# Side-chain replacements in a minibinder against a bacterial GAF domain

The starting design is a 67-residue minibinder that lays two helices across a short helix and the surrounding loops of a bacterial GAF domain-containing protein.

Target: MSDRDERMQRFVDDHWADYARAGSSWIGFYLINGAEDAMDLGPCRDTPACSPIGLHGMCGRAWHTRRRLIIPDVHAHGTGHIVCDPRNLSEFVIPLLDDAGGCWGVFDADSHRADCYREADVEGVTRDLVAAGLTHDGALTLPVEILTARQG

Starting design: QSEIYEEFYDKMDELLKKIKDNEELYKKAMKEFNEMTSFMAKNKDDEDLVVEAFEEALEYFKEIINQ

Predicted structure:
């Protein structure tokens, strides 16, 4: 287990109880693979999730755009039912930056509650990730985008 | 660079919502979307190529939907 793998495992173990109490049904890391065509599941709580996942979903979107994403209703999006747990209703995704400004993966959180997450929640989790040495503090400046459904 | 990706994801999301009730077309579009995001990642240093591929993909999907 690499040093970064160890820090990821400690992070989910140390924060799971508080994040779950705040409404998350799952938290975990997805890591860009060497070919940069998919992400592999890293440390997570409390259950395993899909692996690998494509870049066309919300994790890939966060990775490509370098935006922190809040998804109030995952089922309102065209890719929103690519989830391992059909009970998930909302999500946020935080891209993880290395020291060179590249993105090595994302932190992903799901909730069985609709509209579970606010910008302040994402800011707090980003600070926790920085403190754990899992992302560069430049991640605190990445735009937060709330992906609302369009109504027709 | 990031603005082109944002536009691509937004447009694909709208497109996928339009075809969500056509299971065969939806699966085909999702497969192509996945392949395109991988292509864009592998070619991120060649912006002209990424833009060209993006525009071609959107035209392809417009044709599929209108059939």
């Amino acid at each position: 287990m690499s040093d970064r793998d160890e820090r990821m495992q400690r992070f989910v173990d140390d924060h799971w109880a508080d994040y779950a109490r705040a409404g998350s049904s799952w938290i975990g890391f997805y890591l860009i693979n060497g070919a940069e065509d998919a992400m592999d599941l890293g440390p997570c709580r409390d259950t395993p999730a899909c692996s690998p996942i494509g870049l066309h979903g919300m994790c890939g979107r966060a990775w490509h755009t370098r935006r922190r994403l809040i998804i109030p209703d995952v089922h309102a999006h065209g890719t929103g039912h690519i989830v391992c747990d059909p009970r998930n209703l909302s999500e946020f995704v935080i891209p993880l930056l290395d020291d060179a400004g590249g993105c090595w993966g994302v932190f992903d959180a799901d909730s069985h509650r609709a509209d579970c997450y606010r910008e302040a929640d994402v800011e707090g989790v980003t600070r926790d990730l920085v403190a754990a040495g899992l992302t560069h503090d430049g991640a605190l400046t990445l735009p937060v985008e709330i992906l609302t459904a369009r109504q027709g | 660079q990031s603005e082109i990706y944002e536009e691509f994801y937004d447009k694909m999301d709208e497109l996928l919502k339009k075809i969500k009730d056509n299971e065969e077309l939806y699966k085909k579009a999702m497969k192509e979307f996945n392949e395109m995001t991988s292509f864009m990642a592998k070619n991120k240093d060649d912006e002209d190529l990424v833009v060209e591929a993006f525009e071609e993909a959107l035209e392809y999907f417009k044709e599929i939907i209108n059939q």

The first helix sets Tyr9 against target His56, Arg61 and His64, while Glu6 and Asp10 pair with target Arg67 and Arg61. The second gathers Met30, Phe33, Asn34 and Thr37 around target His56, then reaches the target's acidic Glu36–Asp37 loop. All structures and binding outcomes here are predictions, with no measurements behind them.

Each variant is built from, and compared with, the best design so far, and its replacements carry forward only where stated.

## 1. p.Tyr9Trp/p.Phe33Tyr

This pair is predicted to weaken binding greatly. Tyr9 normally hydrogen-bonds to the backbone of target Leu55 and Gly60, and Phe33 rests on target His56 and Thr79. Both side chains grow, so crowding is plausible, but no reliable pose emerges to confirm it.

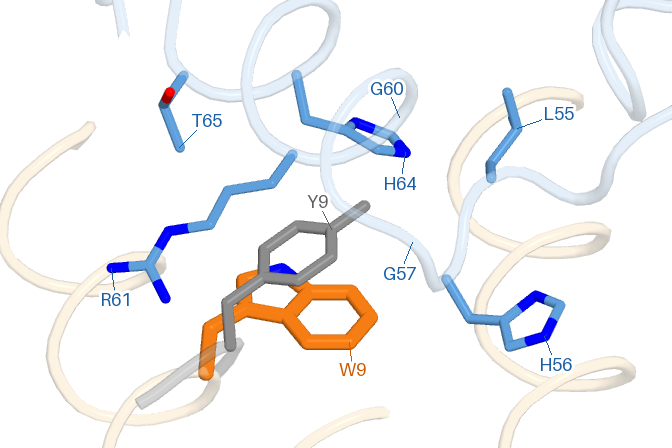
Binder p.Tyr9Trp overlaid on the earlier pose, with the old side chain gray, the new one orange, and target residues including Leu55, His56 and His64 blue. These views use one predicted model apiece and draw its polar contacts as dashes; the text goes by what most predictions agree on, which may be fewer bonds.

## 2. p.Tyr9Arg/p.Phe33Trp/p.Ser38Ala/p.Lys42Arg

The calculation strongly disfavors this variant and cannot place it convincingly. Arg9 would bring positive charge toward target Arg61, and Ala38 lacks a hydroxyl to offer the backbone of target Asp37. Either could contribute.

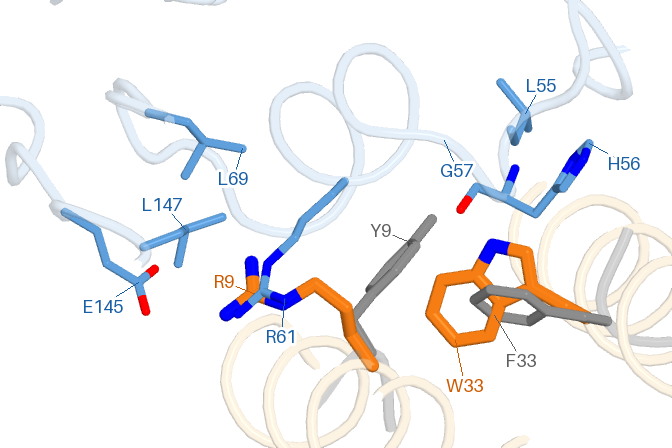
Binder p.Tyr9Arg/p.Phe33Trp overlaid on the earlier pose, with target His56, Arg61 and Glu145.

## 3. p.Ser2Pro/p.Lys17Gly

This variant is predicted to bind better and becomes the best design so far, so both replacements carry forward. Ser2 lies against target Thr65 and Lys17 against target His77, whereas Pro2 and Gly17 only graze the target. Proline often suits the start of a helix, but the contacts don't explain the gain.

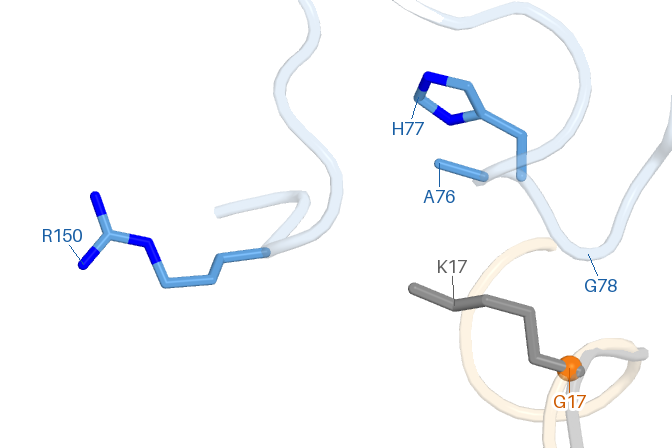
Binder p.Lys17Gly with target His77 and Gly78.

## 4. p.Tyr5Phe/p.Lys42Arg

The pair underperforms in silico. Phe5 still leans on target His64. Arg42 preserves the salt bridge to target Asp37 but loses lysine's packing there, a small difference that leaves the cause unclear.

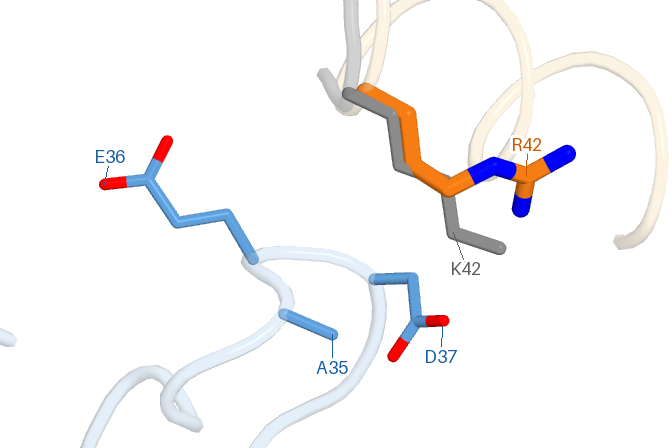
Binder p.Lys42Arg with target Ala35, Glu36 and Asp37.

## 5. p.Tyr9Trp/p.Asp13Tyr/p.Lys20Thr/p.Thr37Leu

Predicted binding is much weaker, and the pose is uncertain. Besides Tyr9, the variant gives up Asp13's hydrogen bonds to the target's His77–Thr79 loop, Lys20's to the nearby target backbone, and Thr37's to the backbone of target His56. Replacing small polar groups with bulky ones probably disrupts this network.

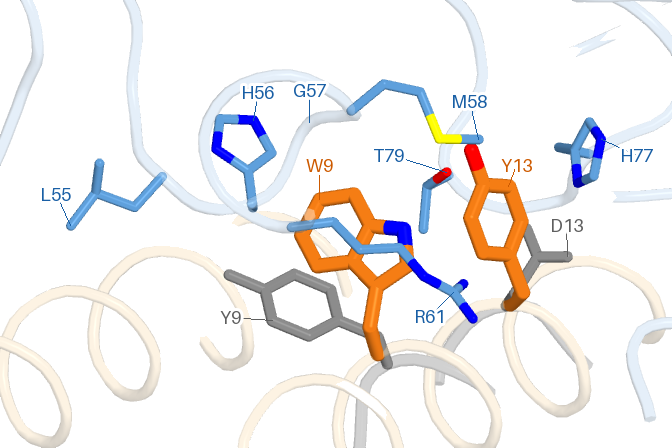
Binder p.Tyr9Trp/p.Asp13Tyr overlaid on the earlier pose, with target His56, His77 and Thr79.

## 6. p.Glu6Asp/p.Phe33Val

By the score, this variant is far inferior, even though Asp6 forms a salt bridge with target Arg67. Val33 still touches target His56 but no longer reaches target Thr79, and binder Thr37 loses its hold on that histidine. Valine may be too small to span both loops, although its effect isn't isolated.

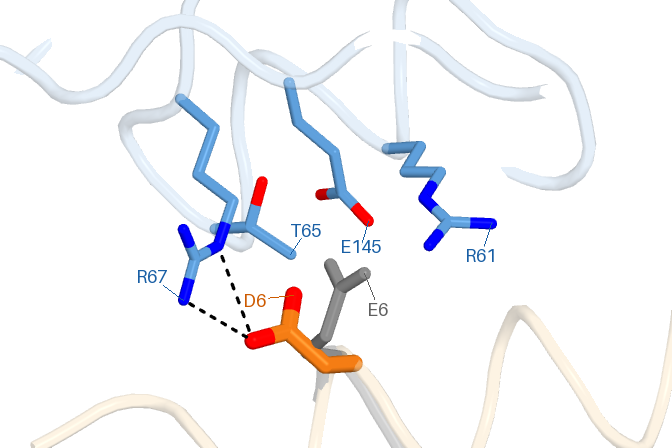
Binder p.Glu6Asp with target Arg67 and Glu145.

## 7. p.Glu6Asp/p.Tyr9Lys/p.Phe33Tyr/p.Ala41Thr

This set is predicted to bind far worse and yields no dependable complex. Lys9 would put a flexible cation where a ring meets target Arg61, while branched Thr41 might fit poorly where alanine meets target Trp63.

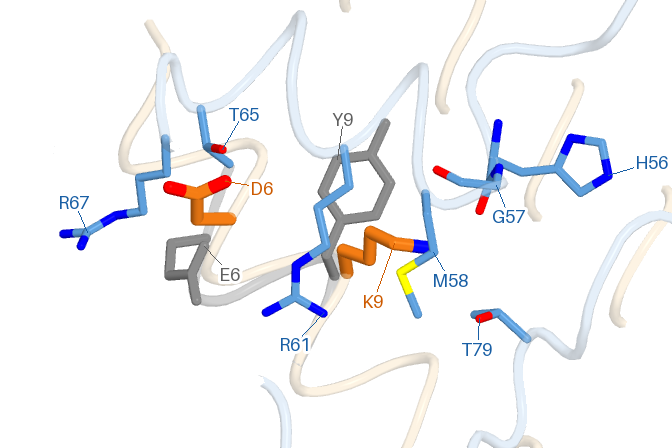
Binder p.Glu6Asp/p.Tyr9Lys overlaid on the earlier pose, with target His56, Arg61 and Arg67.

## 8. p.Glu6Arg/p.Asp10Asn/p.Lys20Arg/p.Lys42Pro

These replacements are heavily disfavored by the calculation. With the pose unresolved, chemistry offers only suggestions. Arg6 would face target Arg67, and Asn10 cannot maintain the salt bridge to target Arg61. Pro42 removes the one to target Asp37 and may distort the binder's helix.

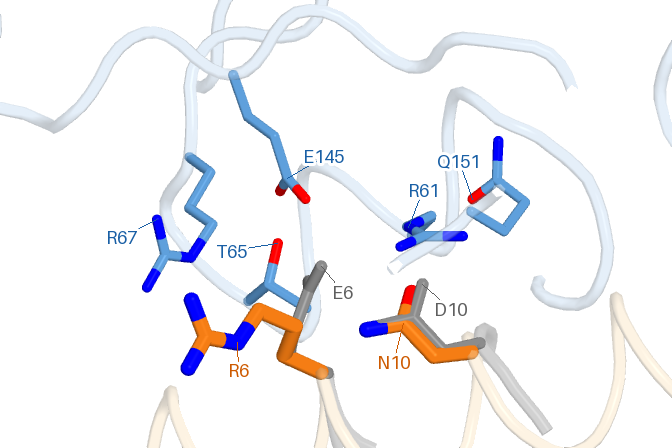
Binder p.Glu6Arg/p.Asp10Asn overlaid on the earlier pose, with target Arg61, Arg67 and Glu145.

## 9. p.Tyr26Thr/p.Met30Gln

The variant underperforms badly in silico. The shorter Thr26 loses tyrosine's hydrogen bond to the backbone of target Gly78. Gln30 merely brushes that loop, whereas methionine sits against target His56 and Thr79. Binder Asp13 and Thr37 also lose contacts, suggesting a wider loosening.

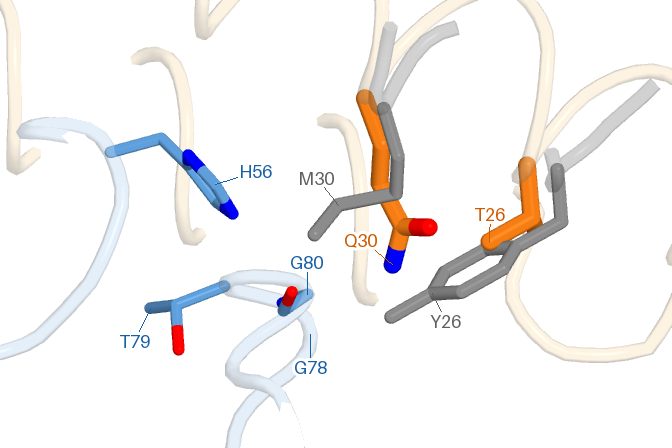
Binder p.Tyr26Thr/p.Met30Gln with target His56, Gly78 and Thr79.

## 10. p.Ala41Ser/p.Lys42Arg

Predicted binding is essentially unchanged, and the pair is not kept. Ser41 trades alanine's contact with target Trp63 for a hydrogen bond to the backbone of target Glu36, while Arg42 engages target Asp37 as lysine does. Binder Thr37 loses hydrogen bonds, perhaps offsetting the new one.

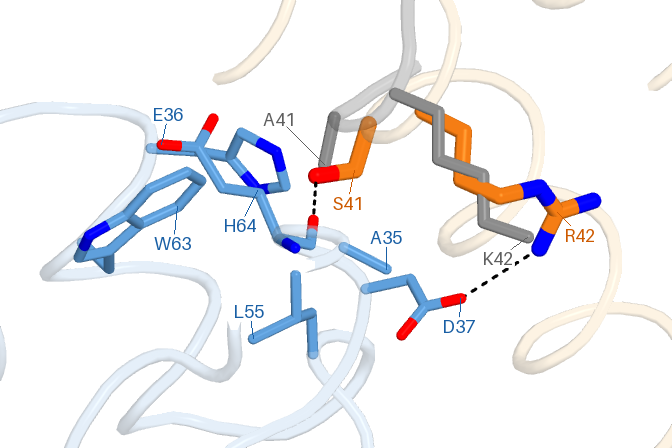
Binder p.Ala41Ser/p.Lys42Arg with target Glu36, Asp37 and Trp63.

## 11. p.Tyr5Phe/p.Met30Gln

This pair is predicted to weaken binding sharply. Phe5 stays on target His64, while Gln30 exchanges methionine's packing for a hydrogen bond to the backbone of target Thr79. Binder Thr37 loses contact with target His56, as in variant 9, hinting that position 30 needs nonpolar bulk.

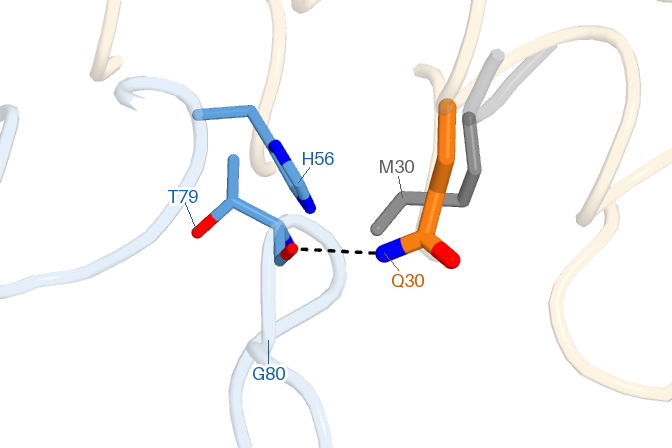
Binder p.Met30Gln with target His56, Thr79 and Gly80.

## 12. p.Tyr5Glu/p.Tyr9Phe/p.Asp10Glu/p.Met40Phe

The result is far inferior by the score, with no trustworthy placement. Glu5 removes a ring from target His64, and Phe9 lacks the hydroxyl for bonding to the backbone of target Leu55. The longer side chains at positions 10 and 40 could also matter.

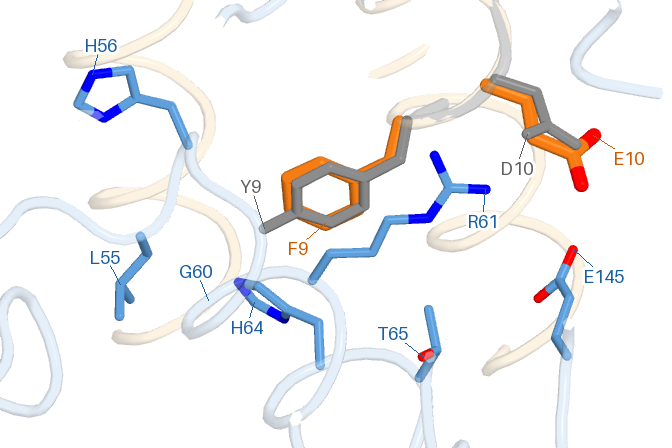
Binder p.Tyr9Phe/p.Asp10Glu overlaid on the earlier pose, with target Leu55, Arg61 and His64.

## 13. p.Tyr9Trp/p.Met30Asn/p.Ala41Arg/p.Lys44Arg

Much worse binding is predicted, and the binder's position is uncertain. Beyond replacing Tyr9, the variant makes position 30 short and polar and puts a long cation where alanine meets target Trp63. These effects can't be separated.

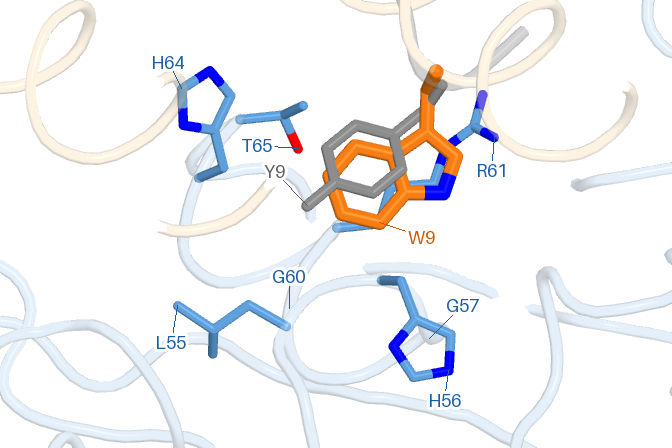
Binder p.Tyr9Trp with target His56, Arg61 and His64.

## 14. p.Glu6Tyr/p.Tyr26Phe/p.Phe33Trp/p.Lys42Arg

The calculation rates this variant about level with the best design so far, which stays. Tyr6 lies against target Arg67 and Glu145, removing a like-charge pairing. Trp33 leaves target Thr79 but hydrogen-bonds to the backbone of target His56. Phe26 touches target Gly78 without bonding, and Arg42 loses the salt bridge to target Asp37. Gains and losses may cancel.

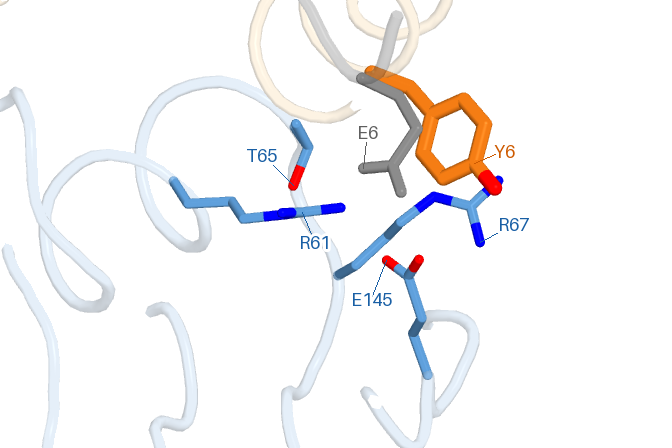
Binder p.Glu6Tyr with target Arg67 and Glu145.

## 15. p.Tyr5Phe/p.Tyr26His/p.Ala41Ser/p.Lys42Arg

This variant outperforms the best design so far in silico, and all four replacements carry forward. Phe5, His26 and Arg42 preserve their predecessors' contacts with target His64, Gly78 and Asp37, respectively. Ser41 leaves target Trp63 and hydrogen-bonds to target His64 and the Glu36 backbone. Binder Tyr9 gains hydrogen bonds to target His64 and the Arg61 backbone, though binder Thr37 loses its own.

A richer network around target His64 may explain the gain. Only His26 is new, but the other three have not been tried together without it, so the credit belongs to the combination.

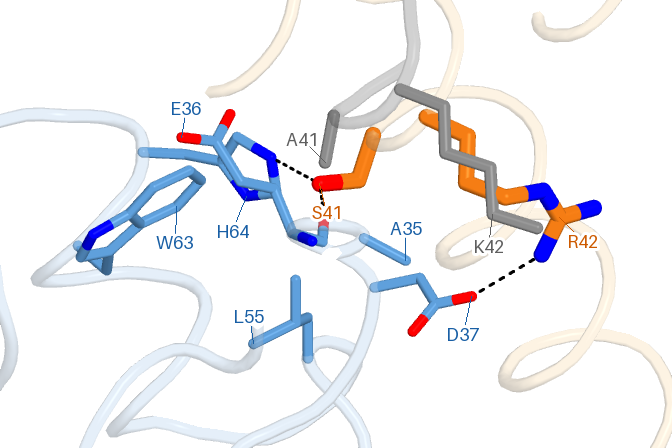
Binder p.Ala41Ser/p.Lys42Arg with target Glu36, Asp37 and His64.

## 16. p.Tyr9Ser/p.Glu14Asp

The pair is predicted to bind far worse. Ser9 scarcely reaches target Arg61, forfeiting tyrosine's packing and hydrogen bonds, and new salt bridges from binder Glu6 and Asp13 don't compensate. Position 14 has little target contact before or after, so losing Tyr9 is the likely cause.

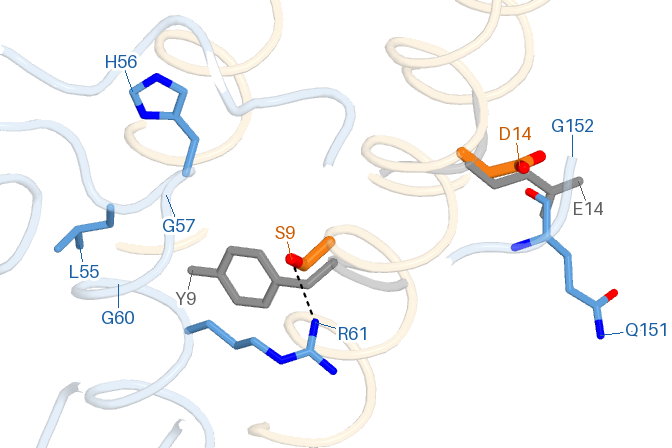
Binder p.Tyr9Ser/p.Glu14Asp with target His56, Arg61 and Gly152.

## 17. p.Tyr9Trp/p.Leu16Ala/p.Ser41Gln/p.Lys44Phe

The calculation strongly disfavors this set and settles on no clear pose. Trp9 and Gln41 probably cannot reproduce the hydrogen bonds around target His64. Ala16 offers less surface to target Gly78 and Thr79, and Phe44 cannot form the salt bridge to target Glu36.

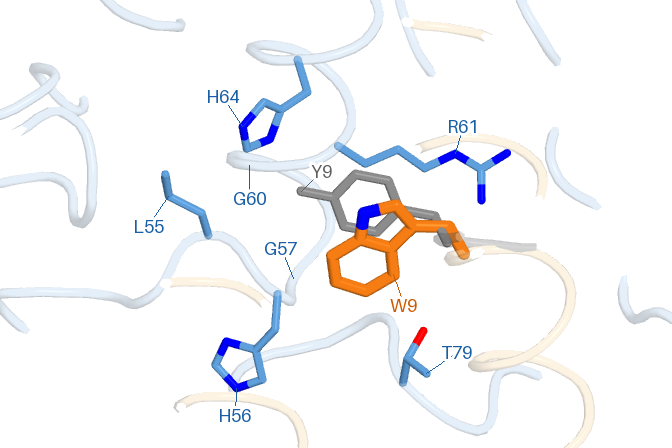
Binder p.Tyr9Trp overlaid on the earlier pose, with target Leu55, Arg61 and His64.

## 18. p.Asp10Glu/p.Asp13Phe/p.Lys18His/p.Ser41Thr

This variant underperforms severely in silico and cannot be positioned reliably. Phe13 has no polar group to offer the target's His77–Thr79 loop. Glu10 may misalign the salt bridges to target Arg61 and Arg150, and Thr41 adds bulk near target His64. Lys18 has no lasting target contact to lose.

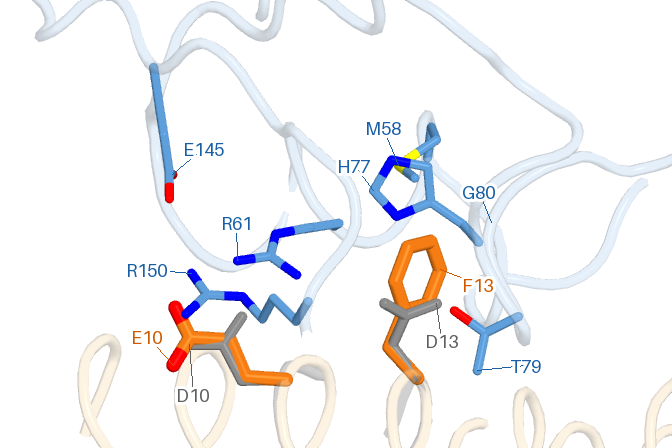
Binder p.Asp10Glu/p.Asp13Phe overlaid on the earlier pose, with target Arg61, His77 and Arg150.

## What the predictions favor

The best design overall is variant 15, predicted to bind far better than the start. It carries p.Ser2Pro/p.Tyr5Phe/p.Lys17Gly/p.Tyr26His/p.Ala41Ser/p.Lys42Arg.

Final design: QPEIFEEFYDKMDELLGKIKDNEELHKKAMKEFNEMTSFMSRNKDDEDLVVEAFEEALEYFKEIINQ

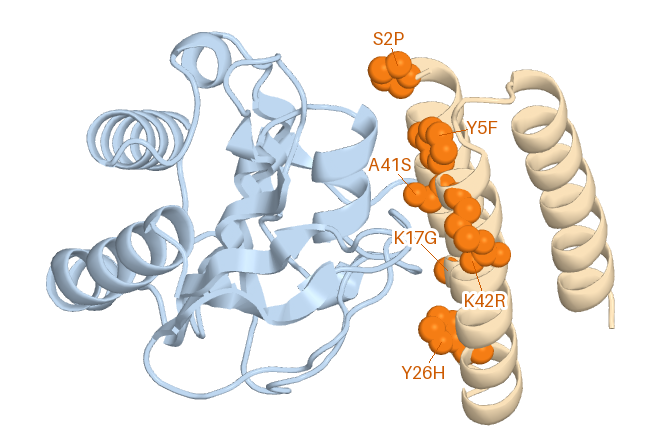
The final complex, with the target pale blue, the binder pale orange, and side chains that differ from the start as orange spheres.

Above all, the predictions favor tyrosine at binder position 9, with its ring among target His56, Arg61 and His64 and its hydroxyl bonded to the target backbone. Every variant replacing it fares far worse, though none changes it alone. They also favor short acids at positions 10 and 13, facing the target's arginines and its His77–Thr79 loop, respectively.

Around target His56 and Thr79, the preferred pattern is nonpolar methionine at binder position 30, a large aromatic at 33 and closely packed threonine at 37, with a ring at 26 reaching target Gly78. Near the target's acidic loop, it is a small residue at 41 and positive charges at 42 and 44.

The calculations argue against bulk at 13, polar replacements at 30, shrinking 26 or 33, and positive charge facing target Arg61 or Arg67. Each preference is inferred from replacements made in combination.